The target is dihydrofolate reductase.

Target sequence: MSTEQRGKDARIGLIWAQTQQGGVIGRDGSMPWHVPEDMKHFAATTTGHPVVMGRRTWDSIPERFRPFSGRTNIVVTRQPGWEASGAVVVHSLEEGLRVAQESEGAERVWVIGGGELFEQALPLADVAMVTILDLDVDGDTFAPDLGADWQLGSVLPDDGGWLTSSTGVPYRIVEFRRN

Starting nanobody sequence: EVQLVESGGGLVQPGGSLRLSCAASGFTFSNYVMSWVRQAPGKGLEWIGRITPSGSTVYNPSLKSLVTISRDNSKNTLYLQMNSLRAEDTATYYCARRGLLVVDLESRTPHYKNYWGQGTTVTVSS

Folding the sequences together gives this model.
């Protein structure tokens, strides 16, 4: 928590994992990799805060894991009348962010996908937590481009090298910040 | 070897239109995000926009009304349609394939190592 909190508005962050080459974040409604350490990072980062996602991202979560515990789950869809047990359903990113501001842990709101929602939220966000995987796979969903107004914050590992997941995938976790 | 070859540049009068093409080879074109970038004489690079494999586009807001990016995955070809051209649109136009996101500890900025074509020159002059 920073004394630079802007008014009463929640601070918006993005969180995703992508391939280093090409920026793939998904294929056929799922992540085309298995990196348990990234799942732990996601849980540690988002728990205690609202999470905002598109309907396709919600559908990609196995039923036994949704809604994500310890987080207000907010799902954006254009479908009128669509419902999901344990989720707050909204019909625009703007509406979802308003709901998130009223939720427990709203000092930080995490947008967790998919690709269209990341593109919409990018101009509003001050942090992107990005897991970069040294993996070359085909995909159909891609990360947004971080522009010149973004800067590197912390990196894990801090020497800019690679960690290796228990599944053999080299990865690093990077915080990008925007003023 | 990745090759990107732009074509369709040339001399055009103000108010005119051009369509640039970028022929891609040496990789599976339909798997990659592609971009257009231009460089006016004596100026830095100016990003025009990008297009995903499925056709979703994002444009530089200052150019959005002037350009349309499209692709034909069956022909491994990227396109840039430009309309209502002005003298300030005189530039070399490059296509680029999205490459590596590099974590650069020295510059501390996001850095994308793209693959670039050789460029095609557009001159807008009466």
């Amino acid at each position: 928590m920073s004394t630079e909190q802007r008014g009463k508005d929640a601070r918006i962050g993005l969180i995703w994992a992508q391939t280093q080459q090409g920026g793939v974040i998904g294929r056929d409604g799922s992540m085309p990799w298995h990196v348990p350490e990234d799942m732990k990072h996601f849980a540690a980062t988002t728990t205690g805060h609202p999470v905002v996602m598109g309907r396709r991202t919600w559908d990609s979560i196995p039923e036994r894991f949704r809604p994500f515990s310890g987080r207000t789950n907010i799902v954006v869809t254009r479908q009128p009348g669509w419902e999901a047990s344990g989720a707050v359903v909204v019909h625009s990113l703007e509406e979802g962010l308003r709901v998130a501001q009223e939720s427990e842990g709203a000092e930080r709101v995490w947008v967790i996908g998919g690709g269209e929602l990341f593109e919409q939220a990018l101009p509003l966000a001050d942090v992107a937590m990005v897991t970069i995987l040294d993996l070359d796979v085909d995909g159909d969903t891609f990360a947004p481009d971080l522009g010149a107004d973004w800067q590197l914050g912390s990196v894990l590992p801090d020497d800019g090298g690679w960690l290796t997941s228990s599944t053999g995938v080299p990865y690093r976790i990077v915080e990008f910040r925007r003023n | 070897e990745v090759q990107l070859v732009e074509s369709g540049g040339g001399l055009v009068q103000p108010g005119g239109s051009l369509r640039l093409s970028c022929a891609a080879s040496g990789f599976t074109f339909s798997n990659y995000v592609m971009s257009w970038v231009r460089q006016a004489p004596g100026k830095g690079l100016e990003w025009i926009g990008r297009i995903t494999p499925s056709g979703s586009t994002v444009y530089n807001p200052s150019l959005k009304s002037l350009v349309t990016i499209s692709r034909d995955n069956s022909k491994n070809t990227l396109y840039l349609q430009m309309n209502s051209l002005r003298a300030e649109d005189t530039a070399t136009y490059y296509c680029a394939r999205r490459g590596l996101l590099v974590v650069d500890l020295e510059s501390r900025t996001p850095h994308y190592k793209n693959y670039w074509g050789q460029g095609t020159t557009v001159t807008v002059s009466s």

All structures here were generated by a model, and the effects on binding were predicted from them rather than measured.

## Step 1: R98L

R98, in the nanobody's CDR3 loop, was changed to leucine. The arginine had formed a salt bridge with the target's D145, hydrogen-bonded to the backbone of A143 and rested against G22.

Predicted binding was far weaker, and the starting design was kept. The variant could not be placed reliably on the target. Leucine has neither a charge nor side-chain hydrogen-bond donors, so the loss of those polar links was the likely cause.

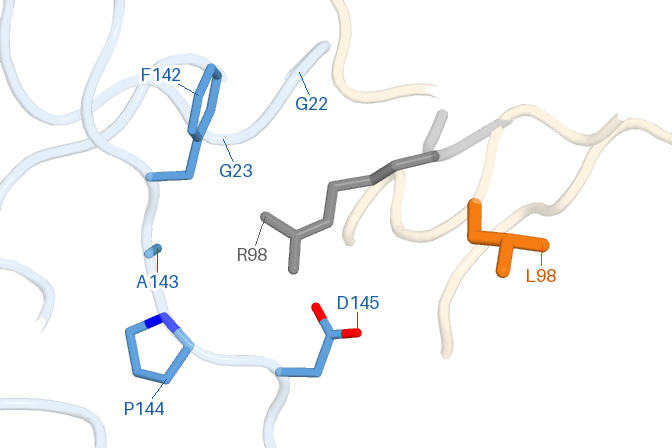
R98L beside target residues G22, A143 and D145, with the old side chain in gray, the new one in orange and the target's residues in blue. The close-ups each come from a single predicted structure, whose polar contacts are dashed; only those that persist from model to model count as bonds in the text.

## Step 2: Y112A

Alanine replaced Y112, a CDR3 residue that hydrogen-bonded to the backbone of the target's L146.

The mutation was predicted to destabilize the complex severely and was dropped. No dependable binding arrangement emerged. Alanine removes both the hydroxyl group and the aromatic ring, so this step alone could not show which mattered.

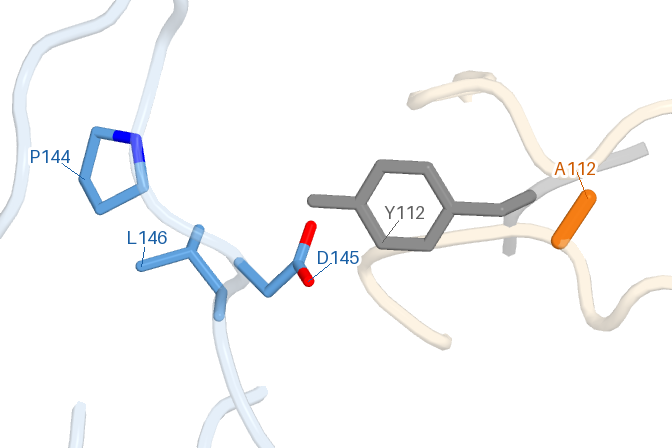
Y112A near the target's P144, D145 and L146.

## Step 3: V58R and R108V

V58R changed a CDR2 residue that only grazed the target's E119. R108V changed a CDR3 residue that lay against the target's L152, paired with it backbone to backbone, and hydrogen-bonded to the backbone of G153.

The pair ranked far lower than the starting design and was discarded. Its position on the target was uncertain. A short, branched valine may be unable to stand in for R108, but the new arginine at 58 could also have been responsible.

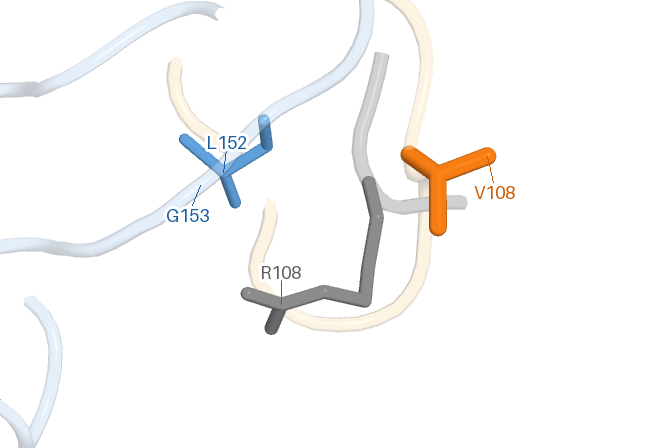
R108V next to the target's L152 and G153.

## Step 4: P53M

In CDR2, P53 sat against the ring of the target's F142. It was mutated to methionine.

The predicted effect was strongly negative, and proline stayed. The model found no convincing fit for the variant. Proline offers a compact surface to an aromatic ring and also restricts its own backbone, and a long, flexible methionine may have done neither job.

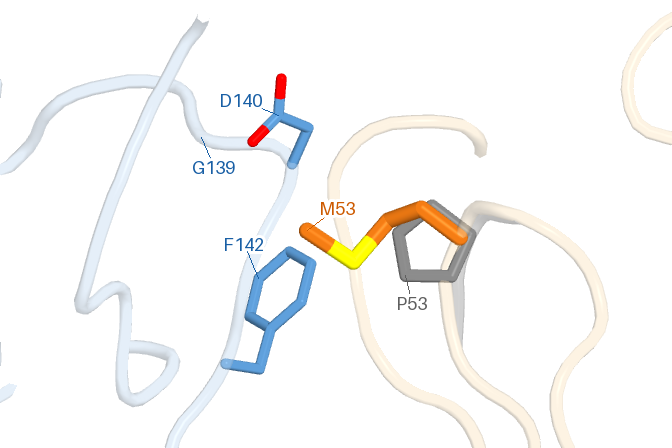
P53M, laid onto the earlier design's pose, with the target's G139, D140 and F142.

## Step 5: L100K and Y112F

Both mutations fell in CDR3. L100K replaced a leucine lying against the target's Q20 and Q21, while Y112F removed the hydroxyl from the tyrosine that hydrogen-bonded to the target's L146.

Predicted binding was stronger, and this became the best design so far. K100 still lay along Q20 and Q21, a polar patch that plausibly suits lysine better than leucine. F112 gave up the hydrogen bond and settled against the target's G23. The gain could not yet be assigned to either mutation, but the contrast with Y112A suggested that the ring mattered more than the hydroxyl.

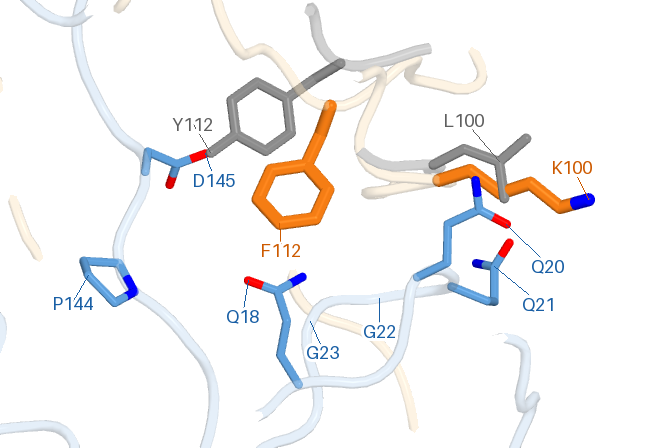
L100K and Y112F with target residues including Q20, Q21, G22 and G23.

## Step 6: H111R

With K100 and F112 in place, the nanobody's H111 was changed to arginine. This CDR3 histidine had no consistent contact with the target.

The predicted effect was positive, so R111 joined the best design so far. The arginine made no lasting contact either. Elsewhere, the nanobody's R108 gained a hydrogen bond to the backbone of target G153 and F112 gained contact with target G22, while V103 lost touch with target V174. An indirect effect on the loop's shape is possible, but the contacts offer no direct explanation.

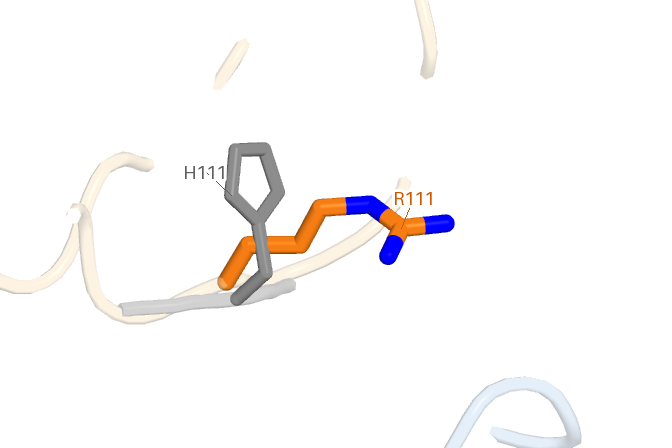
H111R, with no target residue close enough to be drawn.

## Step 7: G99S

Serine was substituted for G99, whose backbone in CDR3 hydrogen-bonded to that of the target's G22.

The variant ranked far below the best design so far and was set aside. It had no trustworthy placement on the target. Glycine can adopt backbone angles and fit spaces that other residues cannot, so even a small side chain may have disturbed this close approach.

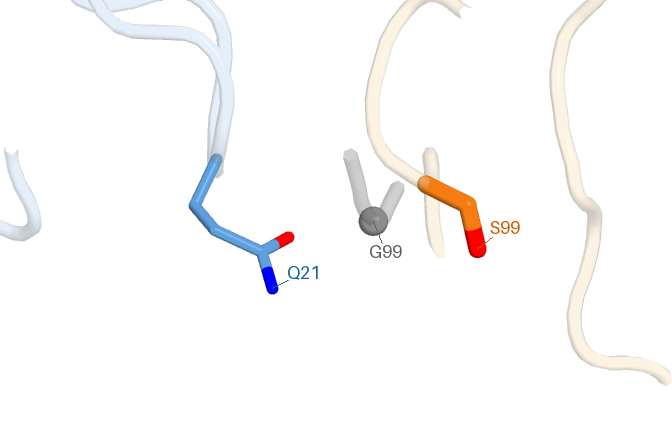
G99S beside the target's Q21.

## Step 8: N31V and G99I

N31V removed a CDR1 asparagine that hydrogen-bonded to the target's D138. Alongside it, G99I put isoleucine in place of the glycine paired with the target's G22.

Together they were predicted to destabilize the complex greatly, and neither was kept. V31 lost the bond to D138 and only brushed the target's F142. I99 preserved the backbone hydrogen bond, but the nanobody's F112 lost contact with G22. Strain at position 99 would fit the serine result, although the lost CDR1 bond may have contributed too.

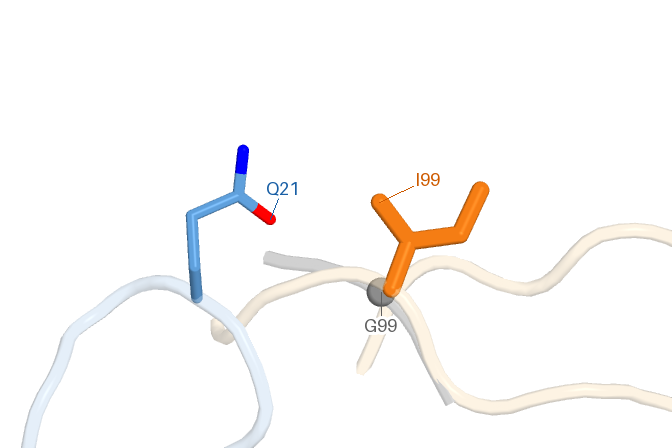
G99I beside the target's Q21.

## Step 9: N31Y and V58L

The nanobody's N31, the hydrogen-bond partner of target D138, became tyrosine. Its V58, which rested on target E119 in the best design so far, became leucine.

Predicted binding was much weaker, so both were dropped. Y31 leaned on D138 without a hydrogen bond, and L58 hardly reached E119. The nanobody's S107 gained a backbone hydrogen bond to target Q151, while F112 again lost target G22. Both variants at position 31 had given up the D138 bond, which hints that it was useful, but neither changed that position alone.

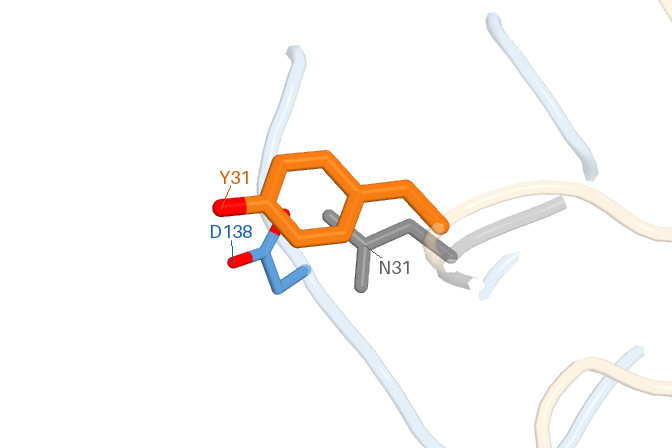
N31Y next to the target's D138.

## Step 10: R98H

Histidine took the place of R98 in CDR3. By now, this arginine hydrogen-bonded to the target backbone at both G22 and A143, in addition to its salt bridge with D145.

The predicted effect was large and negative, and arginine was retained. The model could not settle on a bound structure. Histidine is polar, but it is shorter and mostly uncharged at neutral pH, so it probably could not span the same partners.

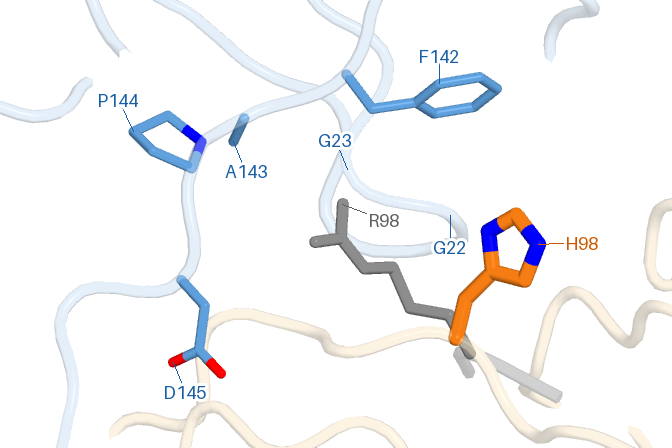
R98H among target residues including G22, A143 and D145.

## Step 11: K100R

The nanobody's K100, which ran alongside the target's Q20 and Q21, was exchanged for arginine.

Predicted binding was essentially unchanged, and lysine stayed. R100 touched both glutamines and added a hydrogen bond to Q20. The extra bond brought no clear benefit, suggesting that either long, positively charged side chain serves here.

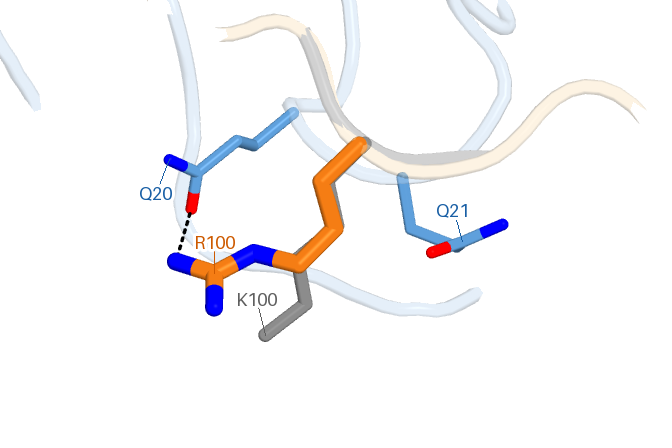
K100R with the target's Q20 and Q21.

## Step 12: T52W and P110L

T52W enlarged a CDR2 residue that touched the target's F142. P110L replaced a CDR3 proline nestled against the target's L146, W150 and F176.

This design ranked far lower and was not carried forward. Its interface could not be modelled with confidence. Tryptophan may have crowded F142, or leucine may have spoiled the shape of CDR3 at a hydrophobic patch, and the two effects could not be separated.

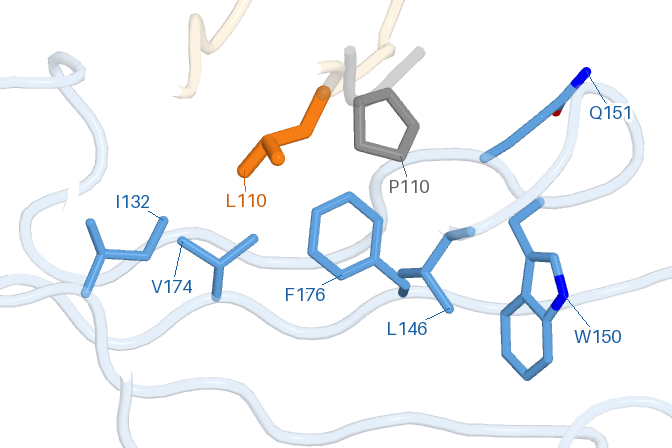
P110L with target residues including L146, W150 and F176.

## Step 13: K100L

Position 100 of the nanobody, where lysine contacted the target's Q20 and Q21, was returned to its original leucine.

The reversal was predicted to destabilize the complex, so K100 remained. Leucine touched the same glutamines, and the nanobody's V103 regained contact with target V174. This single change supported a contribution from lysine in step 5, probably through its charge or polarity, since its immediate partners were the same.

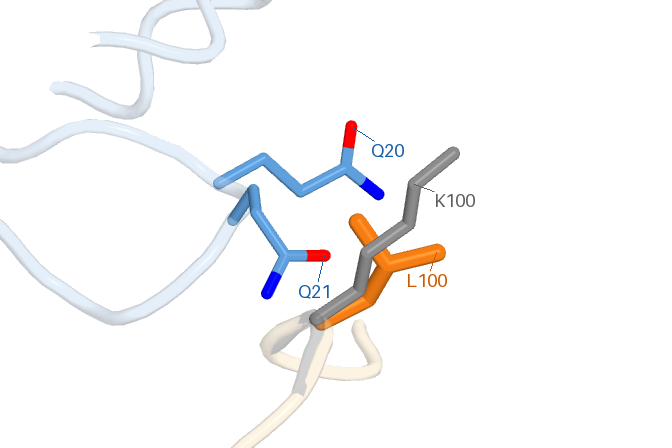
K100L against the target's Q20 and Q21.

## Step 14: K100E

The same lysine beside the target's Q20 and Q21 was changed to glutamate, reversing its charge.

Predicted binding was weaker, and lysine was again kept. E100 touched Q20 and hydrogen-bonded to it but lost Q21, while the nanobody's V103 picked up target V174. Polarity alone therefore seemed insufficient. Across the four residues tried, the preference appeared to be for a long, positive side chain, although no salt bridge was seen to account for it.

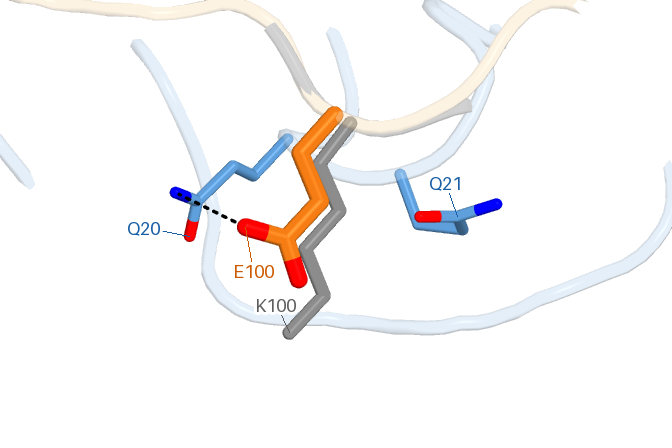
K100E near the target's Q20 and Q21.

## Step 15: P53Y and R97E

P53Y swapped the CDR2 proline on the target's F142 for tyrosine. R97E reversed the charge of a CDR3 residue that made only glancing contact with the target's Q21.

The predicted effect was sharply negative, and both mutations were discarded. No reliable complex was obtained. Losing the proline could have been enough, as it was with P53M, but the charge reversal may also have played a part.

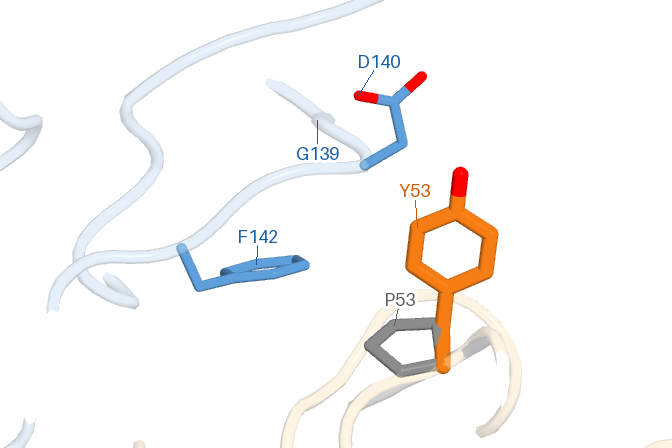
P53Y, superimposed on the earlier design's pose, with the target's G139, D140 and F142.

## Step 16: R98E

Glutamate replaced the nanobody's R98, which linked the target's D145 side chain with the backbone at G22 and A143.

The variant ranked far lower, leaving the best design so far unchanged. How it would sit on the target was unresolved. Glutamate would be expected to repel D145, but leucine and histidine had also fared badly, so the common cause was probably the loss of arginine's reach, charge and hydrogen-bond donors.

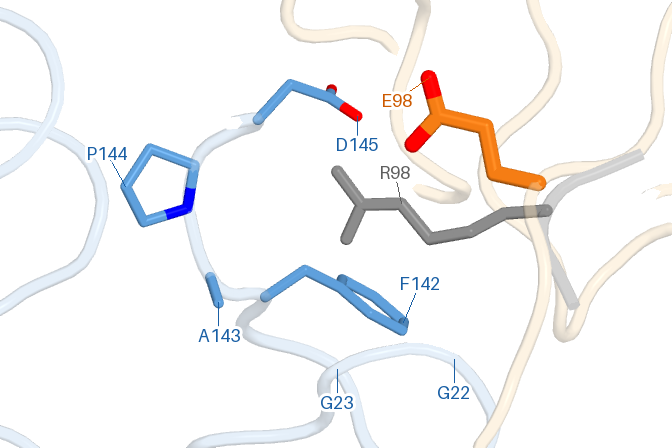
R98E, overlaid on the earlier design's pose, with target residues including G22, A143 and D145.

## Step 17: F112V

F112 in CDR3, whose ring lay over the target's G22 and G23, was mutated to valine.

Predicted binding was far weaker, and phenylalanine was retained. As with alanine at this position, the model gave no well-defined complex. Glycines leave the backbone exposed for a flat ring to cover, and valine, though hydrophobic, probably lacked the necessary length and shape.

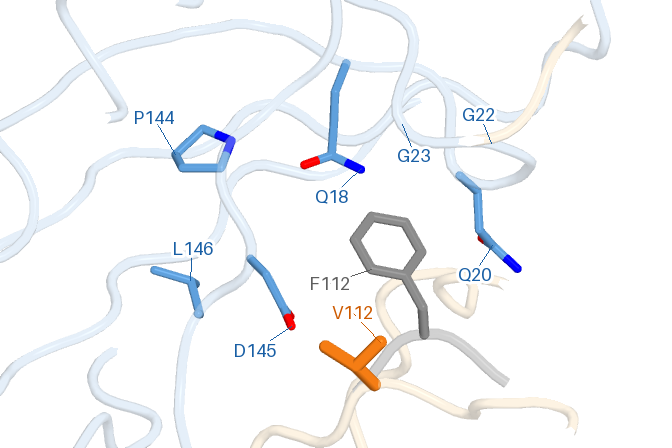
F112V with target residues including G22, G23 and L146.

## The final design

The best design overall came from step 6 and carried L100K, H111R and Y112F. It ranked far higher than the starting nanobody, and its interface was predicted with confidence.

Final sequence: EVQLVESGGGLVQPGGSLRLSCAASGFTFSNYVMSWVRQAPGKGLEWIGRITPSGSTVYNPSLKSLVTISRDNSKNTLYLQMNSLRAEDTATYYCARRGKLVVDLESRTPRFKNYWGQGTTVTVSS

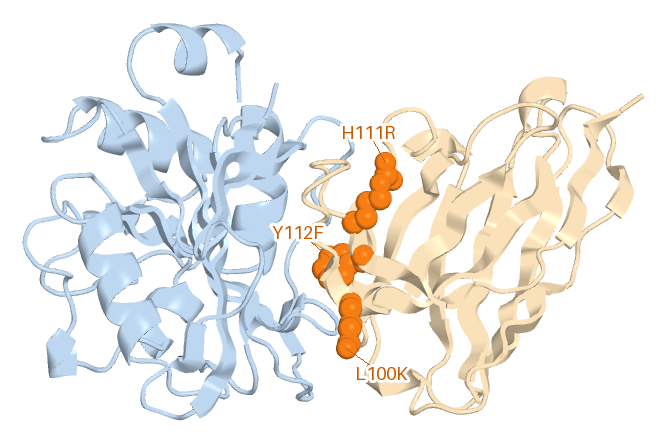
The final complex, with the target in pale blue, the nanobody in pale orange and the side chains that differ from the start as orange spheres.

## What this target wants from a binder

The predictions favor an interface carried mainly by CDR3. The clearest preferences are arginine at 98, reaching the target's D145 and nearby backbone, glycine at 99 against target G22, and an aromatic ring at 112. Lysine or arginine suits position 100, beside the target's Q20 and Q21. Arginine is also favored over histidine at 111, for reasons the contacts leave open.

Further along the loop, L101, V103 and P110 cover hydrophobic target residues including I132, L146, W150, L152 and F176, while the nanobody's R108 holds the target backbone at L152 and G153. Outside CDR3, V33, T52 and P53 gather around target F142, R50 forms a salt bridge with target E119, and N31 hydrogen-bonds to target D138. Of these nanobody residues, only P53 was mutated alone, so the case for keeping the others is less direct.

The predictions argue against replacing R98 or P53, adding a side chain at 99, or removing the ring at 112. Less strongly, they disfavor leucine or glutamate at 100.